An exposed patch of β-sheet poses an awkward problem for a binder: its nonpolar side chains lie among charged and polar ones, and covering the former risks stripping water from the latter. The target here, an immunoglobulin V-set domain-containing protein from Percomorphaceae, presented such a mixed surface to a 122-residue nanobody.

Target sequence: AEVGAVNMTIPNALIRGAVGGEALLSVRYSSFSLDLPVIKWQLQREKAVTVVQSIGTDIIGTLRPEYQDRILVFENGTLLLHNLRLSDDGTYDVEISITDDIFTGEGSITLTVDGRVRNSSV

Starting nanobody: QVQLQESGGGLVQPGGSLRLSCSASGSISSMTALGWYRQALGKQRELVANIFSGGITYYIDSVKGRFTISRDNAKNMVYLQMNSLKPEDTAVYFCNAIKLRGGYSGGAPRYWGQGTQVTVSS

Predicted structure:
Amino acid sequence: AEVGAVNMTIPNALIRGAVGGEALLSVRYSSFSLDLPVIKWQLQREKAVTVVQSIGTDIIGTLRPEYQDRILVFENGTLLLHNLRLSDDGTYDVEISITDDIFTGEGSITLTVDGRVRNSSV
Amino acid sequence: QVQLQESGGGLVQPGGSLRLSCSASGSISSMTALGWYRQALGKQRELVANIFSGGITYYIDSVKGRFTISRDNAKNMVYLQMNSLKPEDTAVYFCNAIKLRGGYSGGAPRYWGQGTQVTVSS
């Protein structure tokens, strides 16, 4: 058994979506602790962009303007991106940790956003 | 503001089926996520299934393949078809709706029903 570690699994590390659609960035974690997780999602850029940080489903702080009305975090760490934009394309890093745990679960999911608009000029 | 009311719970033998219904007092078409949670005696409430505004569904592993979530926007109804029920599915089931909008204080609004009991025993 792992000592003080969060065990995390990413069922599908490659997600495709379309502009205006939604993407579900699914993760699962397990831990011997019953404490709520601290969950952090970051988009990889020249400098990492924090998408959201939460304790359980309670979002900490203020979402960046580009994410307002578009982000939901679930208890298992899964992230919903609603109303996708081309700028959402990229690789997302997730960290899940439990209070007082010096080990974190980490993973990455790559989101490809289709640039073709669903109802383009027909 | 949406009020949710569950129905369809009951006592069933292992292997049986139940269909839960959730009636909403207002339009569900504007909700980002609709779902079912459950809470077994002495345990924390846990997600069971979600259906998102774009049509994507999500299920926890323990119910995948056995439960099906669906919605009827015209009737403002959300359903959970539960097949191949097991004693471990015994819980109070809560309908849930989430509407993403606006700022960050306190997270996204969540609306809960009062719950319906599902008991699976021989």
């Amino acid at each position: 058994a792992e000592v003080g570690a969060v065990n995390m699994t990413i069922p599908n590390a490659l997600i495709r979506g379309a502009v205006g659609g939604e993407a579900l960035l699914s993760v699962r974690y397990s831990s011997f602790s019953l404490d709520l997780p601290v969950i952090k999602w970051q988009l990889q850029r020249e400098k990492a962009v924090t998408v959201v940080q939460s304790i359980g489903t309670d979002i900490i702080g203020t979402l960046r303007p580009e994410y307002q009305d578009r982000i939901l975090v679930f208890e298992n760490g899964t992230l919903l991106l609603h109303n996708l934009r081309l700028s959402d394309d990229g690789t997302y890093d997730v960290e899940i940790s439990i209070t007082d745990d010096i080990f974190t679960g980490e993973g990455s999911i790559t989101l490809t956003v289709d640039g073709r608009v669903r109802n383009s000029s027909v | 503001q949406v009020q949710l009311q569950e129905s369809g719970g009951g006592l069933v033998q292992p292997g049986g089926s139940l269909r839960l219904s959730c009636s909403a007092s207002g339009s569900i078409s504007s909700m980002t996520a609709l779902g079912w949670y459950r809470q077994a005696l002495g345990k924390q409430r846990e997600l069971v299934a979600n259906i998102f505004s774009g049509g994507i569904t999500y299920y926890i592993d323990s119910v995948k393949g056995r439960f099906t979530i669906s919605r009827d926007n015209a009737k403002n109804m959300v359903y959970l078809q539960m097949n191949s029920l097991k004693p471990e599915d015994t819980a109070v089931y809560f309908c849930n709706a989430i509407k993403l909008r606006g700022g960050y204080s306190g997270g996204a609004p969540r609306y809960w029903g009062q719950g319906t009991q599902v008991t699976v025993s021989s």

All structures and effects on binding were computational predictions, not measurements. Numbering runs sequentially along each chain and follows no antibody convention. Each candidate was built from, and compared with, the best design so far, called the working design. Initially this was the starting nanobody, which could not be placed on the target with confidence.

## Candidate 1: G54D and L100I

G54D in the binder's CDR2 and L100I in its CDR3 were assessed together, and the predicted verdict was a loss. The first put a carboxylate on a flexible glycine position; the second moved a side-chain branch nearer the backbone. Neither design had a reliable pose, so contacts offered no explanation.

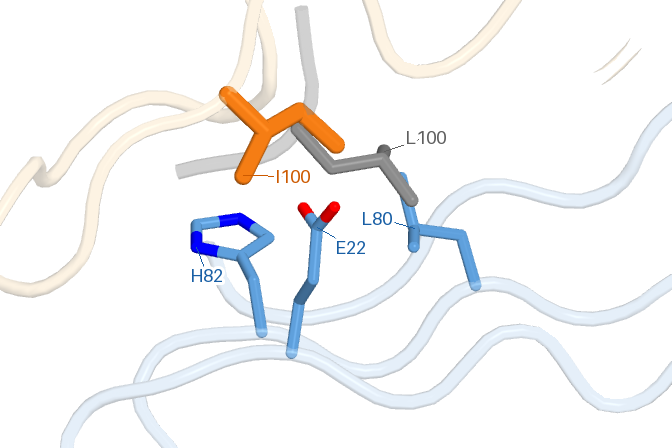
L100I near target Glu22, Leu80 and His82, with the earlier binder laid onto the new pose, the old side chain gray, the new one orange and target residues blue. Each close-up shows one of several predicted models, with close polar atoms joined by dashes; a bond that most other predictions lack is treated as absent in the text.

## Candidate 2: I56L and L100P

With I56L in CDR2 and L100P in CDR3, the binder was predicted to bind less well. Leucine kept position 56 nonpolar, whereas proline constrained the CDR3 backbone and removed an amide hydrogen. The pose stayed uncertain, and neither replacement could be singled out.

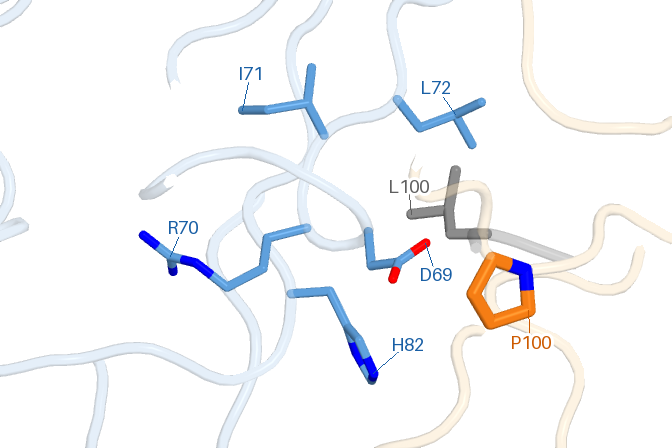
L100P with target Asp69, Arg70, Ile71, Leu72 and His82.

## Candidate 3: G54E

Applied alone to the working design, G54E was computed to disfavor binding. Glutamate added bulk and charge while restricting the backbone, but without a dependable pose these possible costs could not be separated.

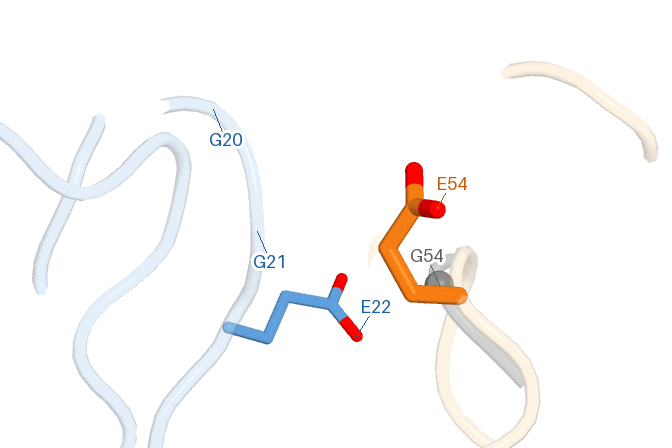
G54E with target Gly20, Gly21 and Glu22.

## Candidate 4: G54R and R110E

Modeling suggested that, upon G54R and the CDR3 charge reversal R110E, the binder lost affinity. No trustworthy pose emerged. Both charges had now fared poorly at position 54, although R110E may have contributed here.

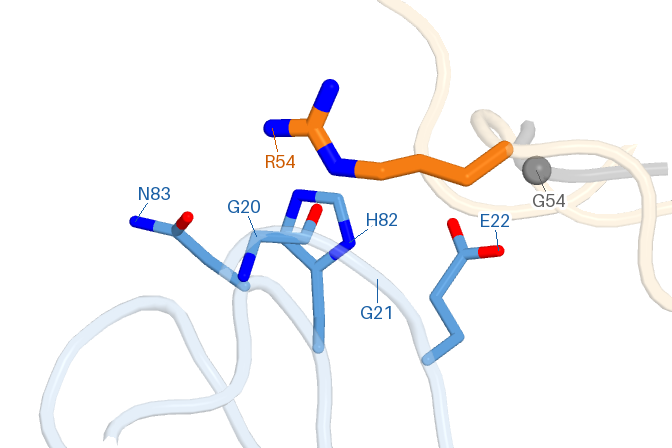
G54R with target Gly20, Gly21, Glu22, His82 and Asn83.

## Candidate 5: N50Y and G54S

The candidate carrying N50Y and G54S, both in CDR2, was expected to bind less avidly than the working design, and its placement was again unresolved. Even small, neutral serine brought no rescue, which hinted that glycine itself mattered, though the bulky Tyr50 could equally have been responsible. The starting nanobody remained the working design.

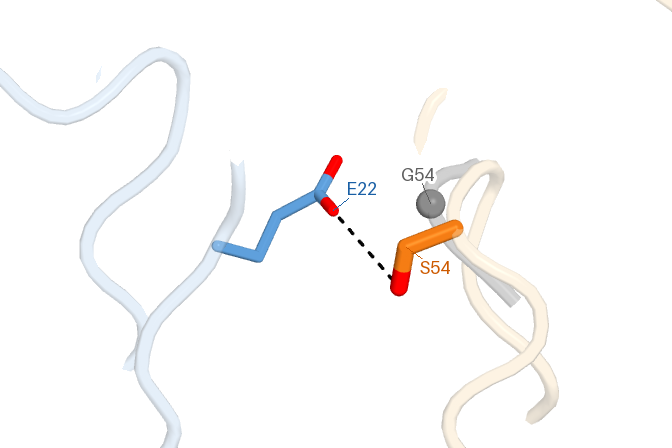
G54S with target Glu22.

## Candidate 6: R101G and Y104L

R101G and Y104L were assessed together in CDR3, and the predicted verdict was a gain. A pose could now be defined, yet the binder's Gly101 only grazed target Asp69, and its Leu104 made no persistent contact. Shedding two large side chains may have let the loop settle so that other residues could engage, but neither replacement was tested alone. Both entered the working design.

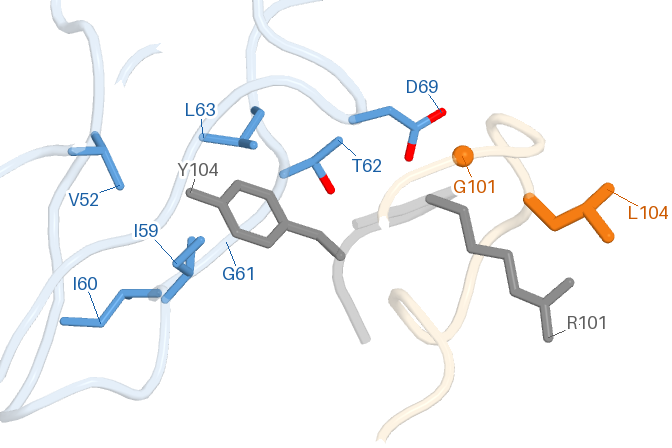
R101G and Y104L with target Val52, Ile59, Ile60, Gly61, Thr62, Leu63 and Asp69.

## Candidate 7: F52N

With F52N in CDR2, the binder was predicted to bind far less well. Its Phe52 had rested against target Glu22 and the nonpolar strand residues Leu24, Phe74 and Leu80; with asparagine, no reliable pose remained. A small polar amide presumably could not cover this hydrophobic patch as the ring had.

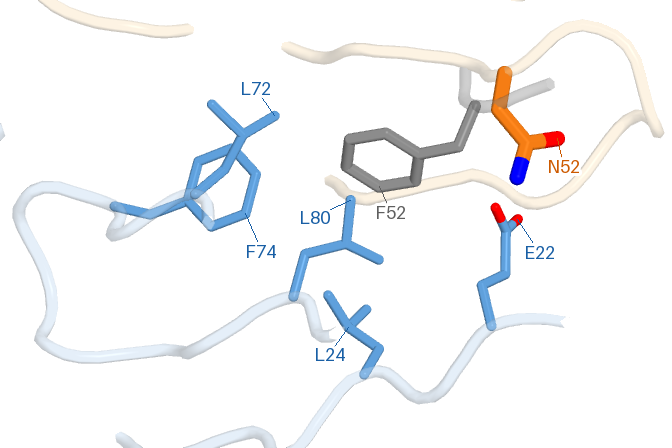
F52N, with the variant laid onto the earlier pose, beside target Glu22, Leu24, Leu72, Phe74 and Leu80.

## Candidate 8: F52W and L100F

Applied together, F52W and L100F were computed to disfavor binding strongly. The binder's Phe52 had occupied the hydrophobic patch while its Leu100 lay against target Asp69, Arg70 and Leu72. Enlarging both left the pose undetermined. Both new side chains were hydrophobic, so a poor fit at one or both positions seemed the likelier cause.

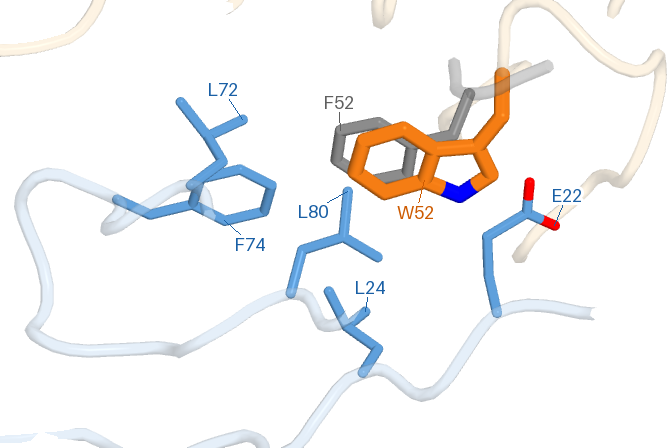
F52W with target Glu22, Leu24, Leu72, Phe74 and Leu80.

## Candidate 9: I56H

Modeling suggested that, upon I56H, the binder lost much of its affinity. Its Ile56 had packed against target Glu22 and Leu24, two of Phe52's partners, and with histidine the complex could no longer be placed confidently. A flat, polar imidazole was probably a poor substitute for a branched hydrocarbon beside Leu24.

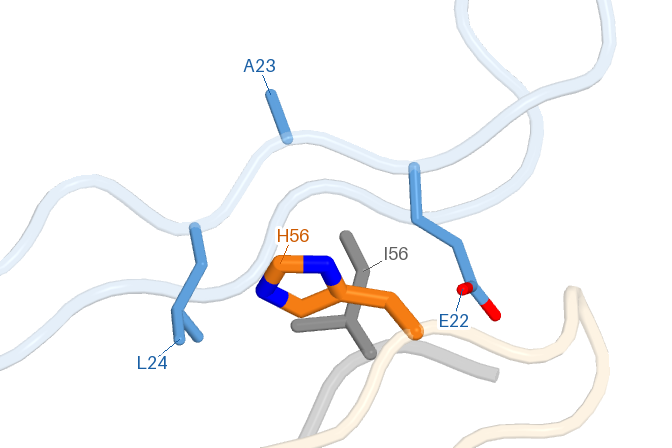
I56H with target Glu22, Ala23 and Leu24.

## Candidate 10: F52Y and G102L

The candidate carrying F52Y and, in CDR3, G102L was expected to bind less avidly, although it retained a pose. Binder Tyr52 kept the packing on target Leu24, Phe74 and Leu80 but lost that on Glu22. Position 102, previously without steady contact, formed a backbone hydrogen bond to target Asp69. Elsewhere, binder Tyr37 packed against and hydrogen-bonded to target Glu75, and binder Arg110 bonded to the backbone of target Val73.

These additions did not explain the decline. Burying the tyrosine hydroxyl may have carried a cost, as may the loss of flexibility at position 102.

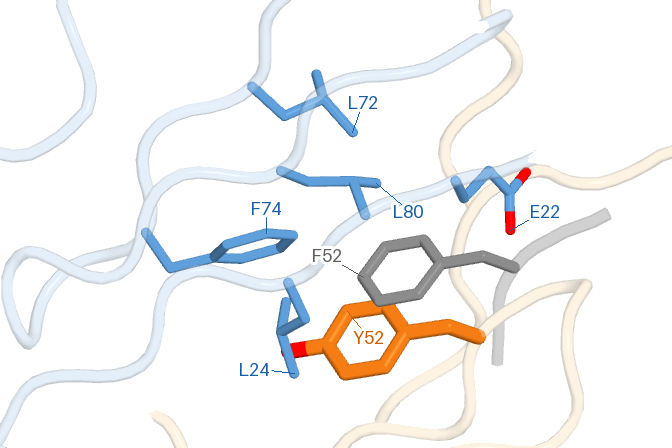
F52Y with target Glu22, Leu24, Leu72, Phe74 and Leu80.

## Candidate 11: F52N and G54N

F52N and G54N were assessed together, and the predicted verdict was a heavy loss. The binder's Phe52 packing and the backbone hydrogen bond from its Gly54 to target Glu22 gave way to an uncertain pose. F52N had done as much alone, so little could be learned about Asn54. That hydrogen bond did suggest a reason for the earlier results at position 54: glycine may best allow the backbone to approach Glu22.

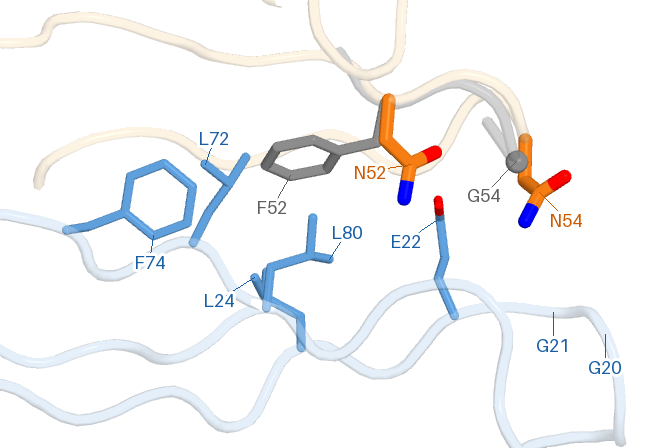
F52N and G54N, with the variant laid onto the earlier pose, beside target Gly20, Gly21, Glu22, Leu24, Leu72, Phe74 and Leu80.

## Candidate 12: F52H and G103Y

With F52H and the CDR3 replacement G103Y, the binder was predicted to bind much less well, and it lost its defined pose. Histidine offered the target's hydrophobic patch a smaller, more polar ring than phenylalanine. That reading fitted the other results at position 52, though a tyrosine replacing Gly103, which had made no steady contact, might also have disturbed the loop.

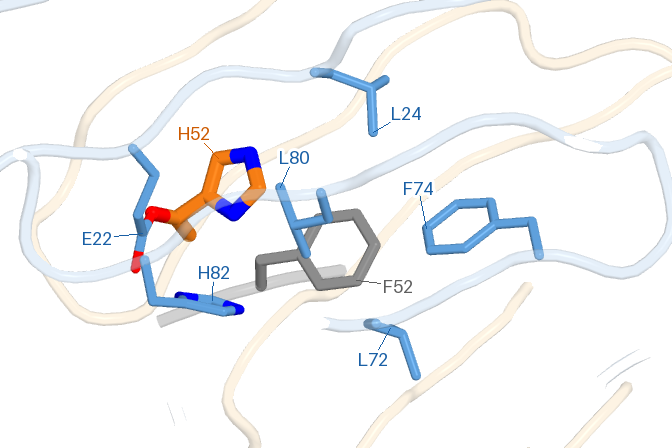
F52H with target Glu22, Leu24, Leu72, Phe74, Leu80 and His82.

## Candidate 13: M31F and Y58E

Applied together, M31F in CDR1 and Y58E in CDR2 were computed to favor binding. The binder's Tyr58 had packed on target Leu24 and Thr78 and hydrogen-bonded to Asn76. Glu58 kept only the Leu24 packing but added a salt bridge to target Arg28. Position 31 had no lasting contact before or after. Charge complementarity was a plausible explanation, though an indirect effect of Phe31 could not be excluded. Both replacements were carried forward.

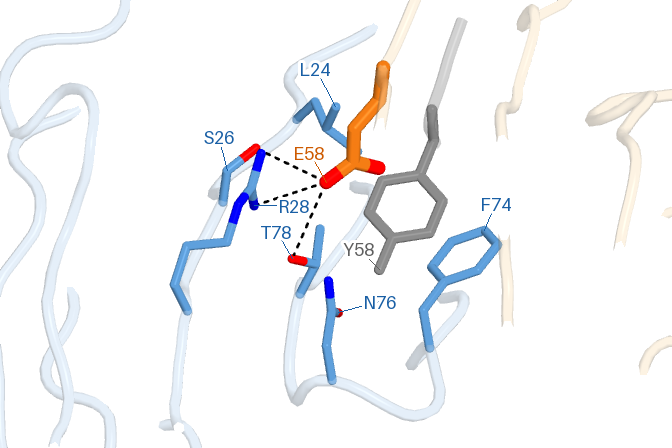
Y58E with target Leu24, Ser26, Arg28, Phe74, Asn76 and Thr78.

## Candidate 14: E58D

Modeling suggested that, upon E58D, the binder gained affinity. Shorter by one methylene, binder Asp58 still packed on target Leu24 but no longer formed the salt bridge to Arg28. That ion pair was thus apparently dispensable, and the contacts did not account for the improvement. A compact acid may have fitted more easily while still feeling the arginine's charge. Asp58 joined the working design.

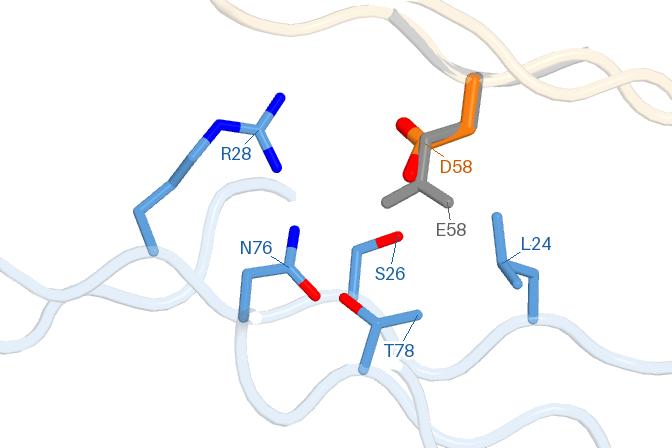
E58D with target Leu24, Ser26, Arg28, Asn76 and Thr78.

## Candidate 15: G106A

The candidate carrying G106A in CDR3 was expected to bind about as well as the working design. Binder Gly106 had brushed target Ile59, Leu63 and Gln68; alanine brushed only Ile59. The binder's Gly101 and Gly103 gained backbone hydrogen bonds to target Asp69, without net benefit, perhaps because water served those groups equally well. The replacement was not kept.

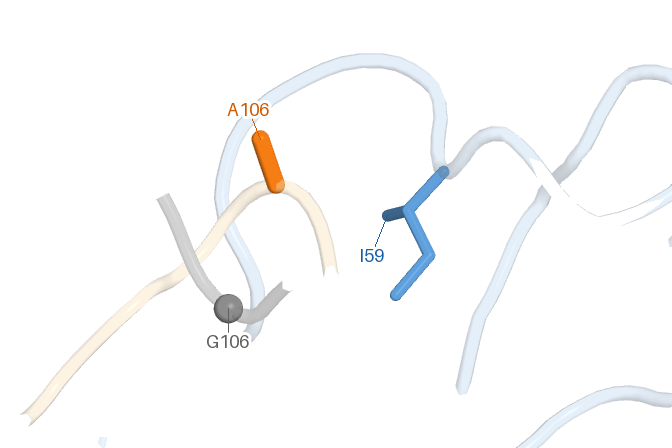
G106A beside target Ile59, with the earlier binder laid onto the new pose.

## Candidate 16: S53Y and G106Y

S53Y in CDR2 and G106Y were assessed together, and the predicted verdict was roughly neutral. Binder position 53 traded a hydrogen bond to target Glu22 for packing on His82, while Tyr106 only lightly touched target Ile59 and Gly61. The binder's Gly101 and Gly103 again formed backbone hydrogen bonds to Asp69, and its Ser105 packed on target Thr62. Both altered positions seemed to have room for a ring, although opposing effects might have canceled. Neither replacement was kept.

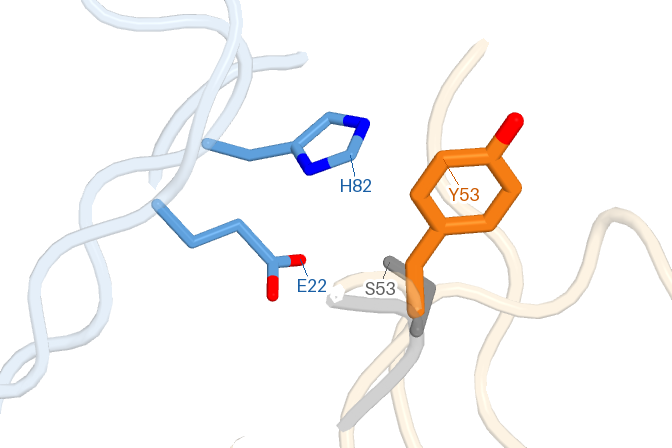
S53Y with target Glu22 and His82.

## Candidate 17: A33W

With A33W in CDR1, the binder was predicted to bind far less well. Its Ala33 had just reached target Leu72 and Phe74, and with tryptophan no credible pose remained. That light contact probably marked a narrow gap, too tight for an indole.

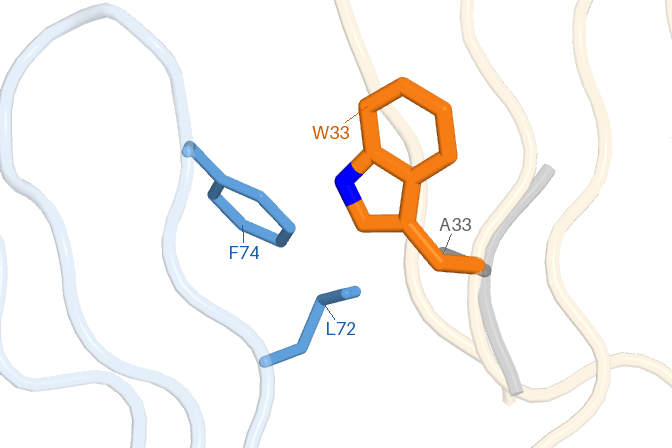
A33W with target Leu72 and Phe74.

## Candidate 18: A33M and D58N

Applied together, A33M and D58N were computed to disfavor binding strongly, and the pose became uncertain. Methionine may have crowded the gap between binder Ala33 and target Leu72 and Phe74, as tryptophan seemed to. Asparagine kept roughly the shape of binder Asp58, which had packed on target Leu24, but removed its charge near Arg28. Either replacement, or both, could have been responsible.

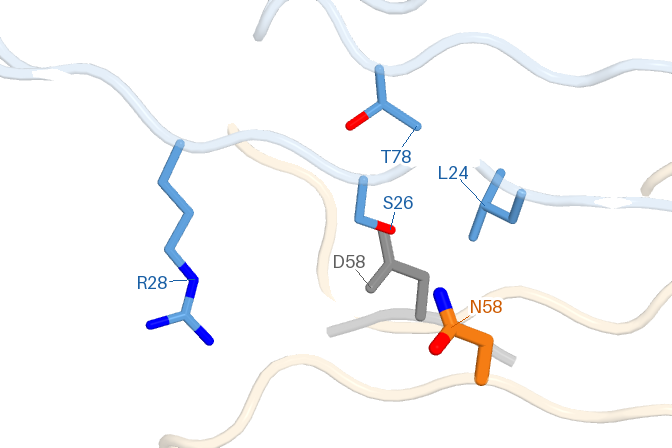
D58N with target Leu24, Ser26, Arg28 and Thr78.

## The final design

The best design overall was candidate 14, which carried M31F, Y58D, R101G and Y104L relative to the start. It was predicted to bind far better than the starting nanobody, with moderate confidence in its interface.

Final nanobody: QVQLQESGGGLVQPGGSLRLSCSASGSISSFTALGWYRQALGKQRELVANIFSGGITDYIDSVKGRFTISRDNAKNMVYLQMNSLKPEDTAVYFCNAIKLGGGLSGGAPRYWGQGTQVTVSS

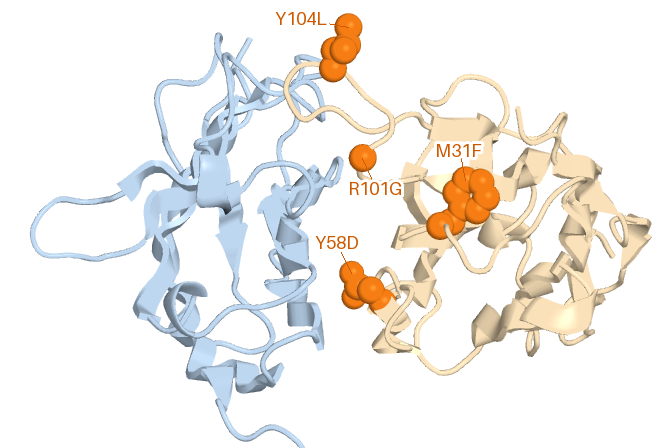
The whole final complex, with the target pale blue, the binder pale orange and the side chains that differ from the start as orange spheres.

## What this target wants

The predictions favored closely fitted nonpolar side chains over the target's strands. Binder Phe52 covered Leu24, Phe74 and Leu80, with Ile56 beside it on Glu22 and Leu24. Binder Thr32 and Ile98 met target Leu72, Ile98 also met Phe74, and Leu100 lay against Asp69, Arg70, Leu72 and His82. Phenylalanine at 52, an aliphatic residue at 56 and a small one at 33 had the clearest support; leucine at 100 was only ever replaced alongside another change.

Around this core, the models favored polar partners. Binder Ser53 and the Gly54 backbone hydrogen-bonded to target Glu22, and binder Arg110 packed on target Thr57 and bonded to the Val73 backbone. Target Arg28 formed a salt bridge with the binder's framework Asp61 and a hydrogen bond with its Tyr59 backbone, although binder Lys64 placed a like charge nearby. Aspartate was preferred to glutamate at binder position 58, and Gly101 with Leu104 was favored as a pair in CDR3.

The predictions argued against polar or oversized residues at binder position 52, histidine at 56, bulk at 33 and giving up Gly54. Additional hydrogen bonds to target Asp69 never came with a predicted gain, whereas every candidate that disturbed the fit around Leu24, Phe74 and Leu80 by replacing Phe52 fared worse.